# Substitutions in a minibinder against an Aurantimonadaceae DUF2147 protein

The binder covered a surface made mostly of strands on a DUF2147 domain-containing protein from Aurantimonadaceae, where valines and aromatic rings lay beside lysine and arginine side chains.

Target sequence: MALCLASAGGGALAAEPIVGNWKTENGTTVAFQDCGGAFCARIQTGEFKGREIGRMSGKGNAYTGTVTDPRSNKTYEGSATIAGNALELKGCVAKVFCRSQHWTR

Starting binder, 93 residues: QNSPIVVNRGAFNKLLREMRKAVPEEVVQEFERIMGDPNSPKFPKEAKKLAKDLKRKAAAAGGPERAMLERVTDITESVISLAKAYDDLSNNQ

This is the structural model for those sequences.
């Protein structure tokens, strides 16, 4: 009876685990939000605030799409994998050369 | 901790085989030497020189050779950027 329902607007109805705020390795906050049937990553703090850096499709703990480096505007094939409060964001060139970041919440 | 660039060796070897169909073996060997070790401290300098050399060769070539040289130039430049994106974030100067 003391159980409070989370607001439906807080992402519980639309939320896959990827939705919400994540902290990057350098301390920047990035939010994943629903964007036209996909999940878009947008920088919330710092030098590139407002910049979209990812666009992902999927559900549960696995997502694929693109990631964009806001400094160079280079776009890589991207994926995101979630384990609890950790997210691995991977970007690849030609499926050969890949680099990952690990984000937390 | 910064993650290194991971090279998918199967995909890399496939790319090298495709290169051999269109460009001289010495170009393939130089590409393999430099791009096979993208975490080397020497990589930024060597990869930049490689990209310039590949671009020059592409401008002098035609047909499938030019197409392949343009493709691997773009790959090289993209990996240089991939390396920079993460190094800048971890570098205190």

At the start, binder V6 and N8 paired their backbones with target C98 and V96, while the binder's fourth helix lay against target K74, Y76, V93 and F97. All structures and outcomes here were computed, and none was measured. Every substitution was made in the binder, on the running best, and judged against it.

## Trial 1: F to V at position 12, I to L at position 75

The modelled interface deteriorated. The smaller V12 kept target V96 but lost F97, while L75 kept target F97 but lost V93 and A94. Thinner hydrophobic packing was the likely cause, though either substitution could have been responsible.

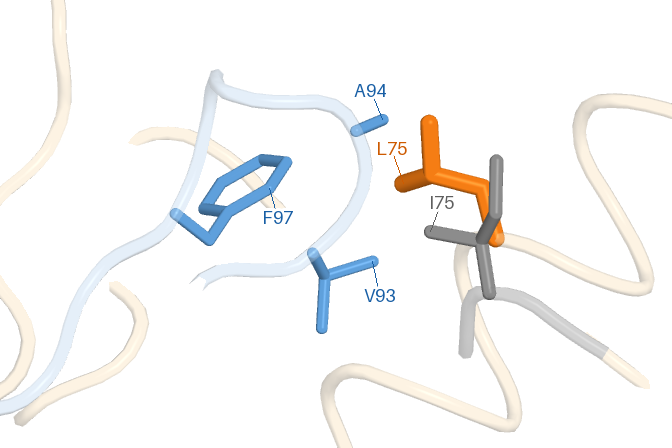
I to L at position 75 beside target V93, A94 and F97, with the old side chain gray, the new orange and the target blue. Dashes in these pictures mark polar contacts in a single prediction; some don't hold up in repeat predictions, and the text doesn't count them.

## Trial 2: S to M at position 78, S to G at position 90

This pair came out ahead in the prediction and became the running best. S78 had rested against target V93; M78 also reached Y76 and formed a backbone hydrogen bond to it. Position 90, previously without a stable contact, grazed target T28, I43 and T45. Methionine's longer nonpolar chain plausibly helped, but so might glycine's flexibility.

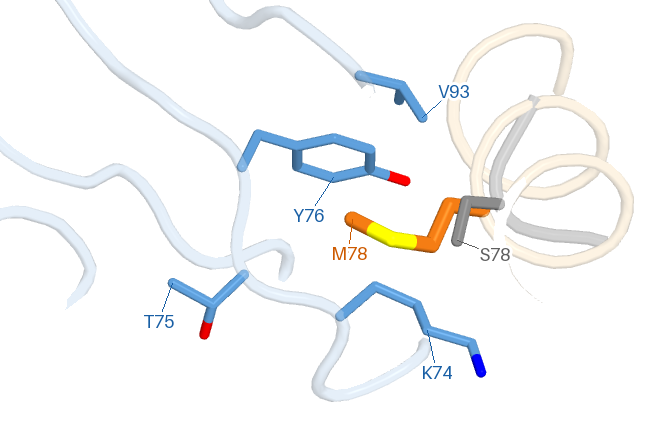
S to M at position 78, with target K74, Y76 and V93.

## Trial 3: Q to L at position 1, Y to D at position 86

The substitutions were predicted to be neutral and were not kept. Either residue at position 1 only brushed target E25. Y86's backbone hydrogen bond to target Q101 gave way to a faint contact with R99, suggesting that the tyrosine had contributed little in this design.

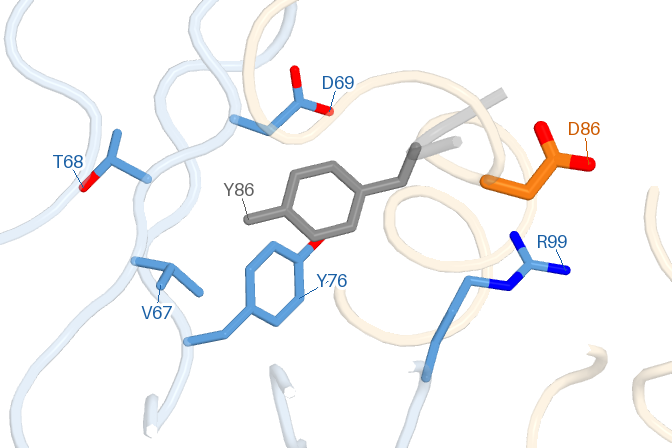
Y to D at position 86, with target V67, D69, Y76 and R99.

## Trial 4: I to V at position 5, N to D at position 92

The prediction stayed level, and the running best stood. V5 retained target F97 but lost R99. N92 had skimmed target E47 and R71, whereas D92 put a negative charge near the acidic E47, without evident cost.

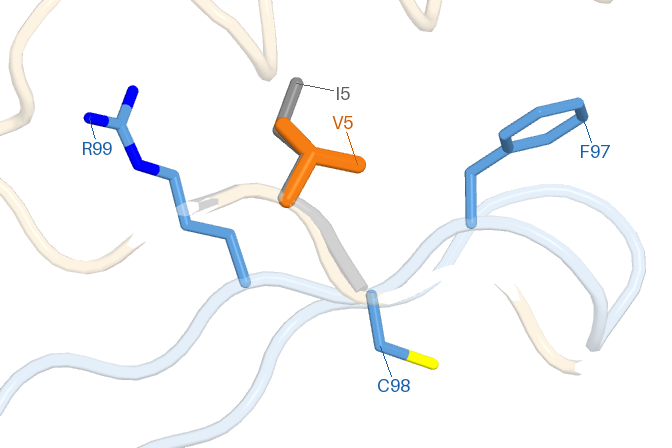
I to V at position 5, with target F97, C98 and R99.

## Trial 5: Y to F at position 86, D to L at position 87

The variant outperformed the running best in silico and replaced it. F86 kept the backbone hydrogen bond to target Q101 and added packing against V67, Y76, K90, G91, R99 and S100. D87 had hardly reached target Q101; L87 settled against target V67, D69 and L89, with backbone hydrogen bonds to D69 and Q101.

Nearby, binder D88 gained a backbone hydrogen bond to target R71, and binder L89 met target T28 and I43. Shedding a hydroxyl and a charge probably made this loop easier to bury against the strands, although neither substitution was tested alone.

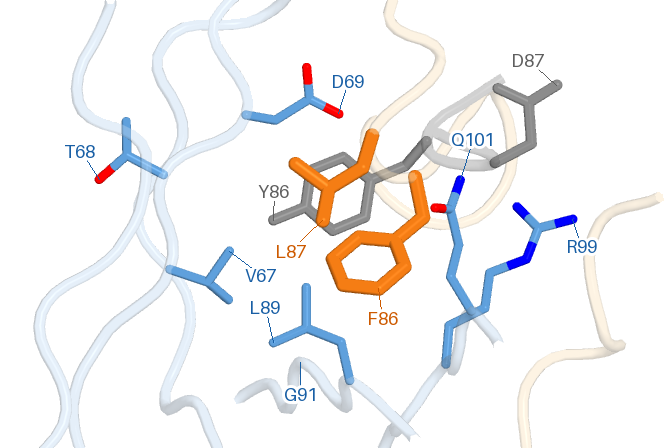
Y to F at position 86 and D to L at position 87, with target V67, D69, L89, R99 and Q101.

## Trial 6: A to Y at position 11, V to F at position 79

These substitutions came out behind in the prediction. Y11 added target K95 to its V96 contact, but F79 lost target V93 while keeping F97, and binder I5 lost target F97. The added bulk may have disturbed an already fitted cluster.

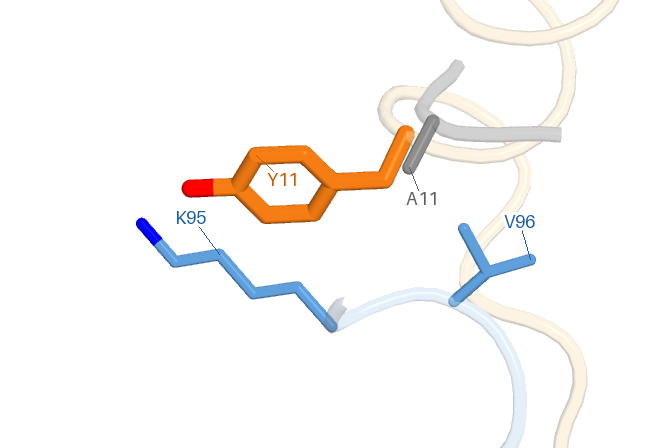
A to Y at position 11, with target K95 and V96.

## Trial 7: P to D at position 4, I to Y at position 75

The modelled interface held steady, and neither substitution was retained. Position 4 remained at the fringe of target C98 and R99. Y75 lost target F97 but preserved V93 and A94, perhaps the more useful contacts, since leucine had lost those in trial 1.

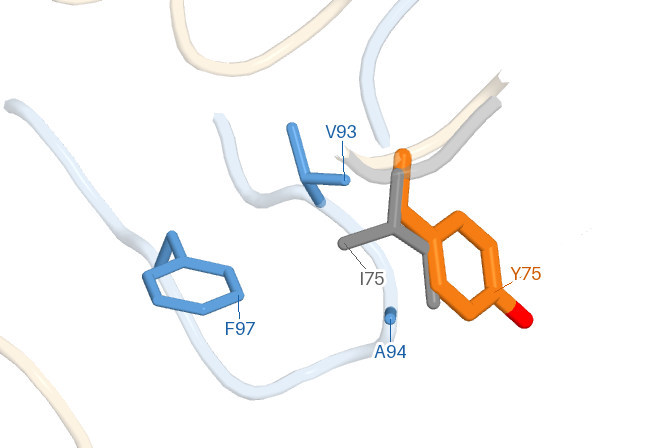
I to Y at position 75, with target V93, A94 and F97.

## Trial 8: N to S at position 2, A to E at position 83

This pair tied in silico and was set aside. Position 2 exchanged packing against target R99 for a glancing contact with E25. E83 kept the hydrogen bond to target R99, which used the binder's backbone and so needed no particular side chain.

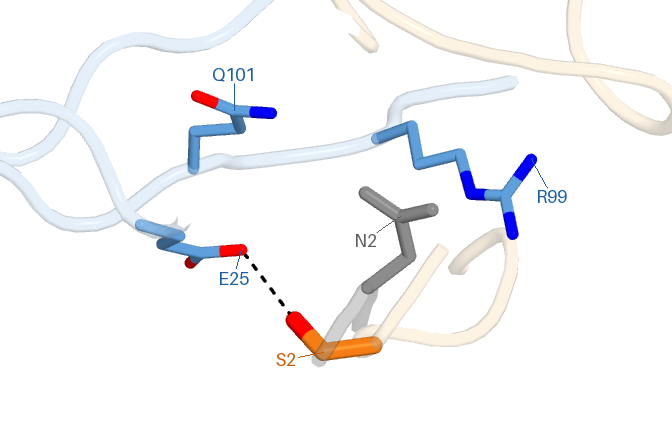
N to S at position 2, with target E25, R99 and Q101.

## Trial 9: L to H at position 87, N to K at position 91

The combination was predicted to be deleterious. H87 traded all of leucine's contacts for a backbone hydrogen bond to target N26, and binder L89 lost target I43. Position 91 stayed peripheral, making the loss of leucine the likelier cause.

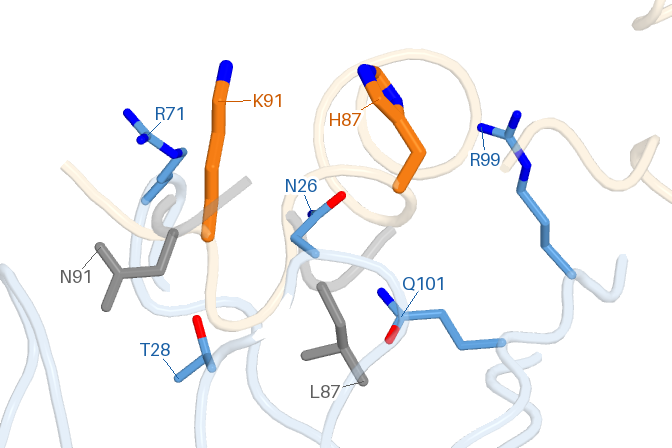
L to H at position 87 and N to K at position 91 near target N26, T28 and Q101, with the old binder laid onto the new pose.

## Trial 10: N to L at position 8, M to Y at position 78

The prediction was essentially unchanged, so neither was adopted. L8 preserved the backbone pairing and packing with target V96 and added C98. Y78 retained target Y76 and V93 and added K74. The extra contacts brought no apparent benefit.

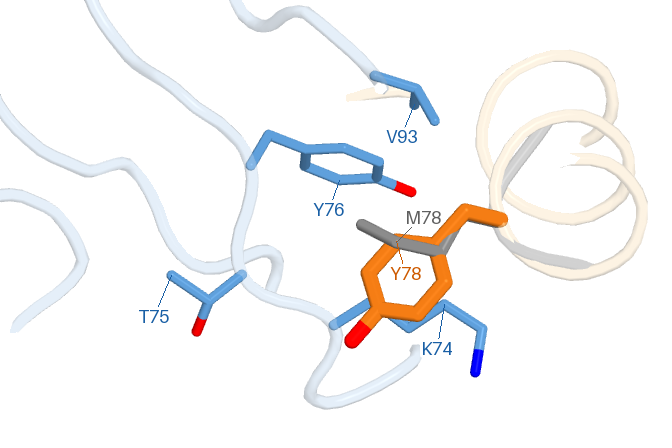
M to Y at position 78, with target K74, Y76 and V93.

## Trial 11: M to I at position 78, F to N at position 86

The modelled interface deteriorated sharply. I78 still met target Y76 and V93, but N86 contacted only target Q101, losing phenylalanine's broad packing. Binder L87 also lost target V67 and its hydrogen bond to D69. Removing the ring probably loosened the loop, though isoleucine may have contributed.

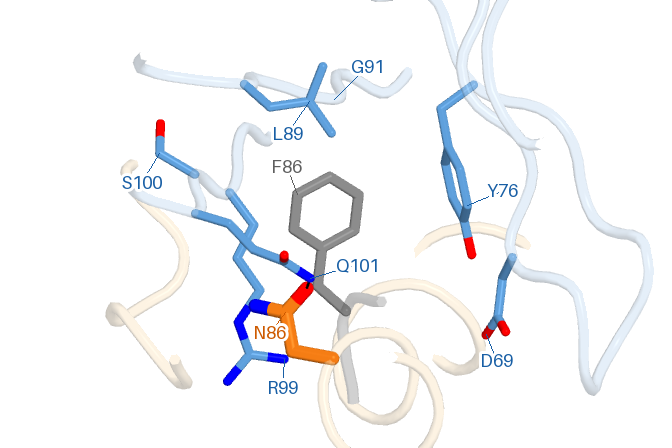
F to N at position 86, with target Y76, G91, R99 and Q101.

## Trial 12: L to W at position 82, L to H at position 89

This variant fell far behind in the prediction. W82 gained target G91 and V93 but lost C98 and its backbone hydrogen bonds to Y76 and R99. H89 kept target P70 but exchanged T28 and I43 for I53. Binder positions 86 to 88 also lost contacts, suggesting that added bulk, added polarity or both had shifted the loop.

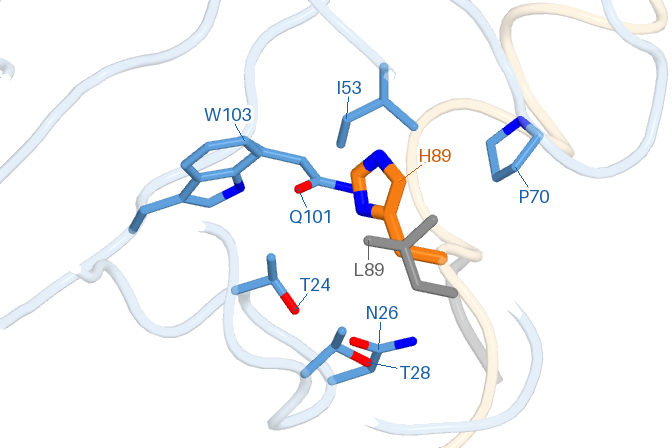
L to H at binder position 89, with target T28, I53 and P70.

## Trial 13: K to E at position 48, S to D at position 81

The predicted effect was neutral, leaving the running best in place. Position 48 had no lasting target contact either way. D81 added a salt bridge to its existing neighbour, target K74, and reached S72. Binder L82 lost its hydrogen bond to target Y76, possibly offsetting those gains.

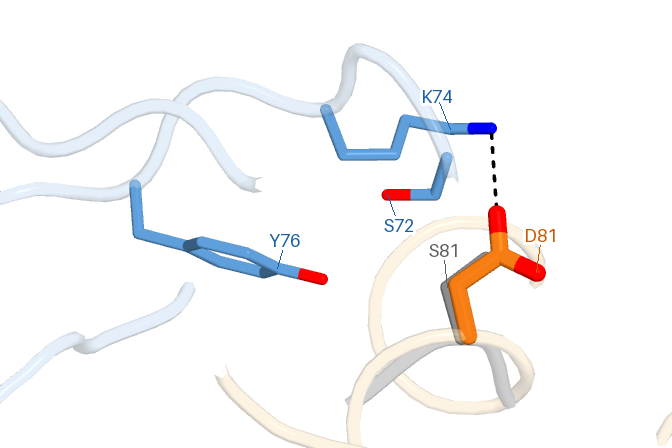
S to D at position 81, with target S72, K74 and Y76.

## Trial 14: A to W at position 83, L to N at position 87

The pair underperformed by a wide margin in silico. W83 maintained the backbone hydrogen bond to target R99. N87, like histidine earlier, gave up leucine's contacts for a backbone hydrogen bond to target N26. Binder F86 lost target Y76 and binder L89 lost target I43, consistent with leucine supporting its neighbours, although tryptophan's effect was not separated.

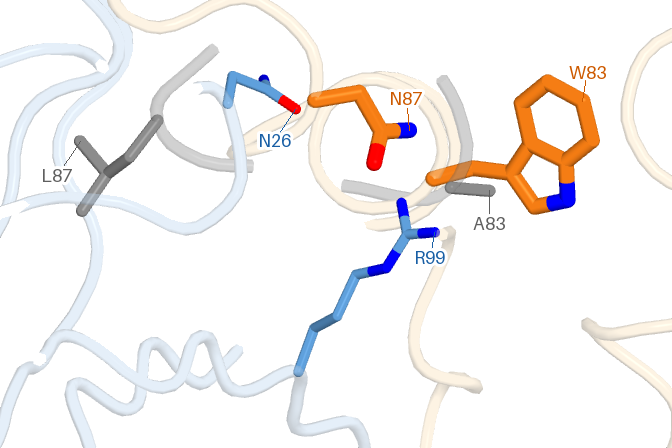
L to N at position 87 and A to W at position 83 near target N26 and R99, with the old binder laid onto the new pose.

## Trial 15: N to D at position 8, L to D at position 87

Together these were predicted to be deleterious. D8 kept its backbone pairing with target V96 but lost the packing. D87 replaced leucine's contacts with a salt bridge to target R99 and a backbone hydrogen bond to N26, while binder F86 lost target Y76, G91 and R99. The charge pair apparently could not make up for the lost packing.

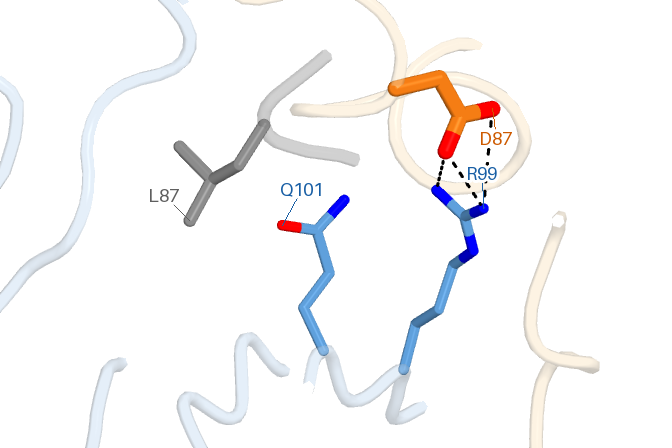
L to D at position 87 near target R99 and Q101, with the old binder laid onto the new pose.

## Trial 16: N to Y at position 2, D to Q at position 88

The variant drew level in the prediction and was not carried forward. Y2 left target R99 for E25 and a hydrogen bond to N26. Q88 lost its own bond to target N26 but kept the backbone bond to R71. New backbone hydrogen bonds from binder L89 and G90 yielded no net advantage.

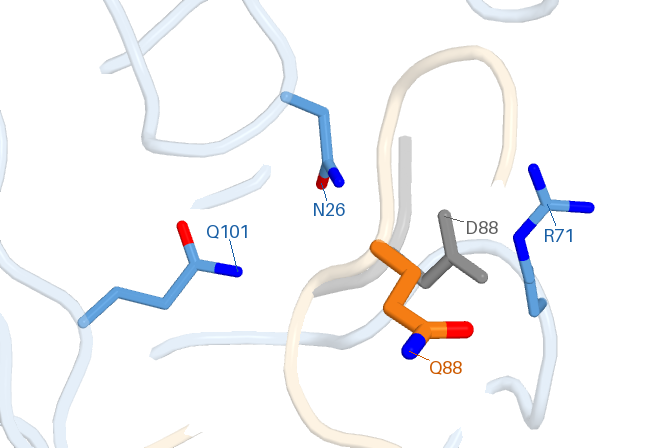
D to Q at position 88, with target N26, R71 and Q101.

## The final design and what the predictions favored

The overall best emerged in trial 5 and came out far ahead of the start, with a confidently predicted interface. It carried M78, F86, L87 and G90.

Final sequence: QNSPIVVNRGAFNKLLREMRKAVPEEVVQEFERIMGDPNSPKFPKEAKKLAKDLKRKAAAAGGPERAMLERVTDITEMVISLAKAFLDLGNNQ

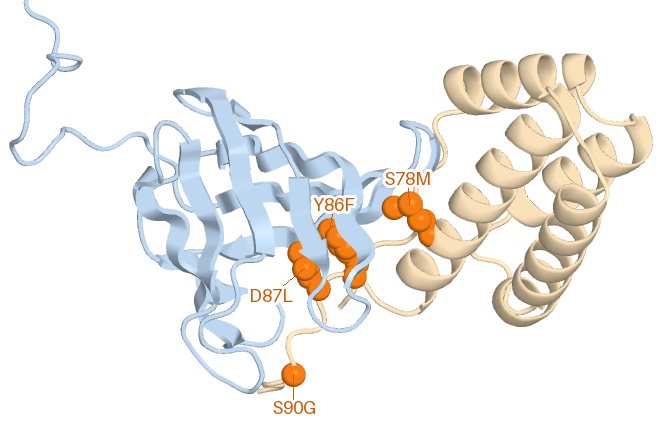
The final complex, with the target pale blue, the binder pale orange and side chains differing from the start as orange spheres.

The predictions favored a binder that covered two neighbouring patches. At the first, binder V6 and N8 paired with the target backbone, while binder I5, V7, F12, M35, I75 and V79 supplied hydrophobic packing around target V93, V96 and F97. Methionine or tyrosine at binder position 78 bridged target V93 and Y76.

At the second, the preferred binder loop placed phenylalanine at 86 against target V67, Y76 and R99, leucine at 87 against target V67 and L89, and leucine at 89 against target T28, I43 and P70. Binder L82 supported the approach with packing and backbone hydrogen bonds.

The predictions most consistently disfavored polar residues at binder position 87. Polar replacements for binder F86 or L89, a smaller residue at 12 and large rings at 79 or 82 also appeared in losing designs, though always alongside another substitution. Designs with added salt bridges never came out ahead; the modelled preference was for well-fitted nonpolar side chains and intact backbone hydrogen bonds.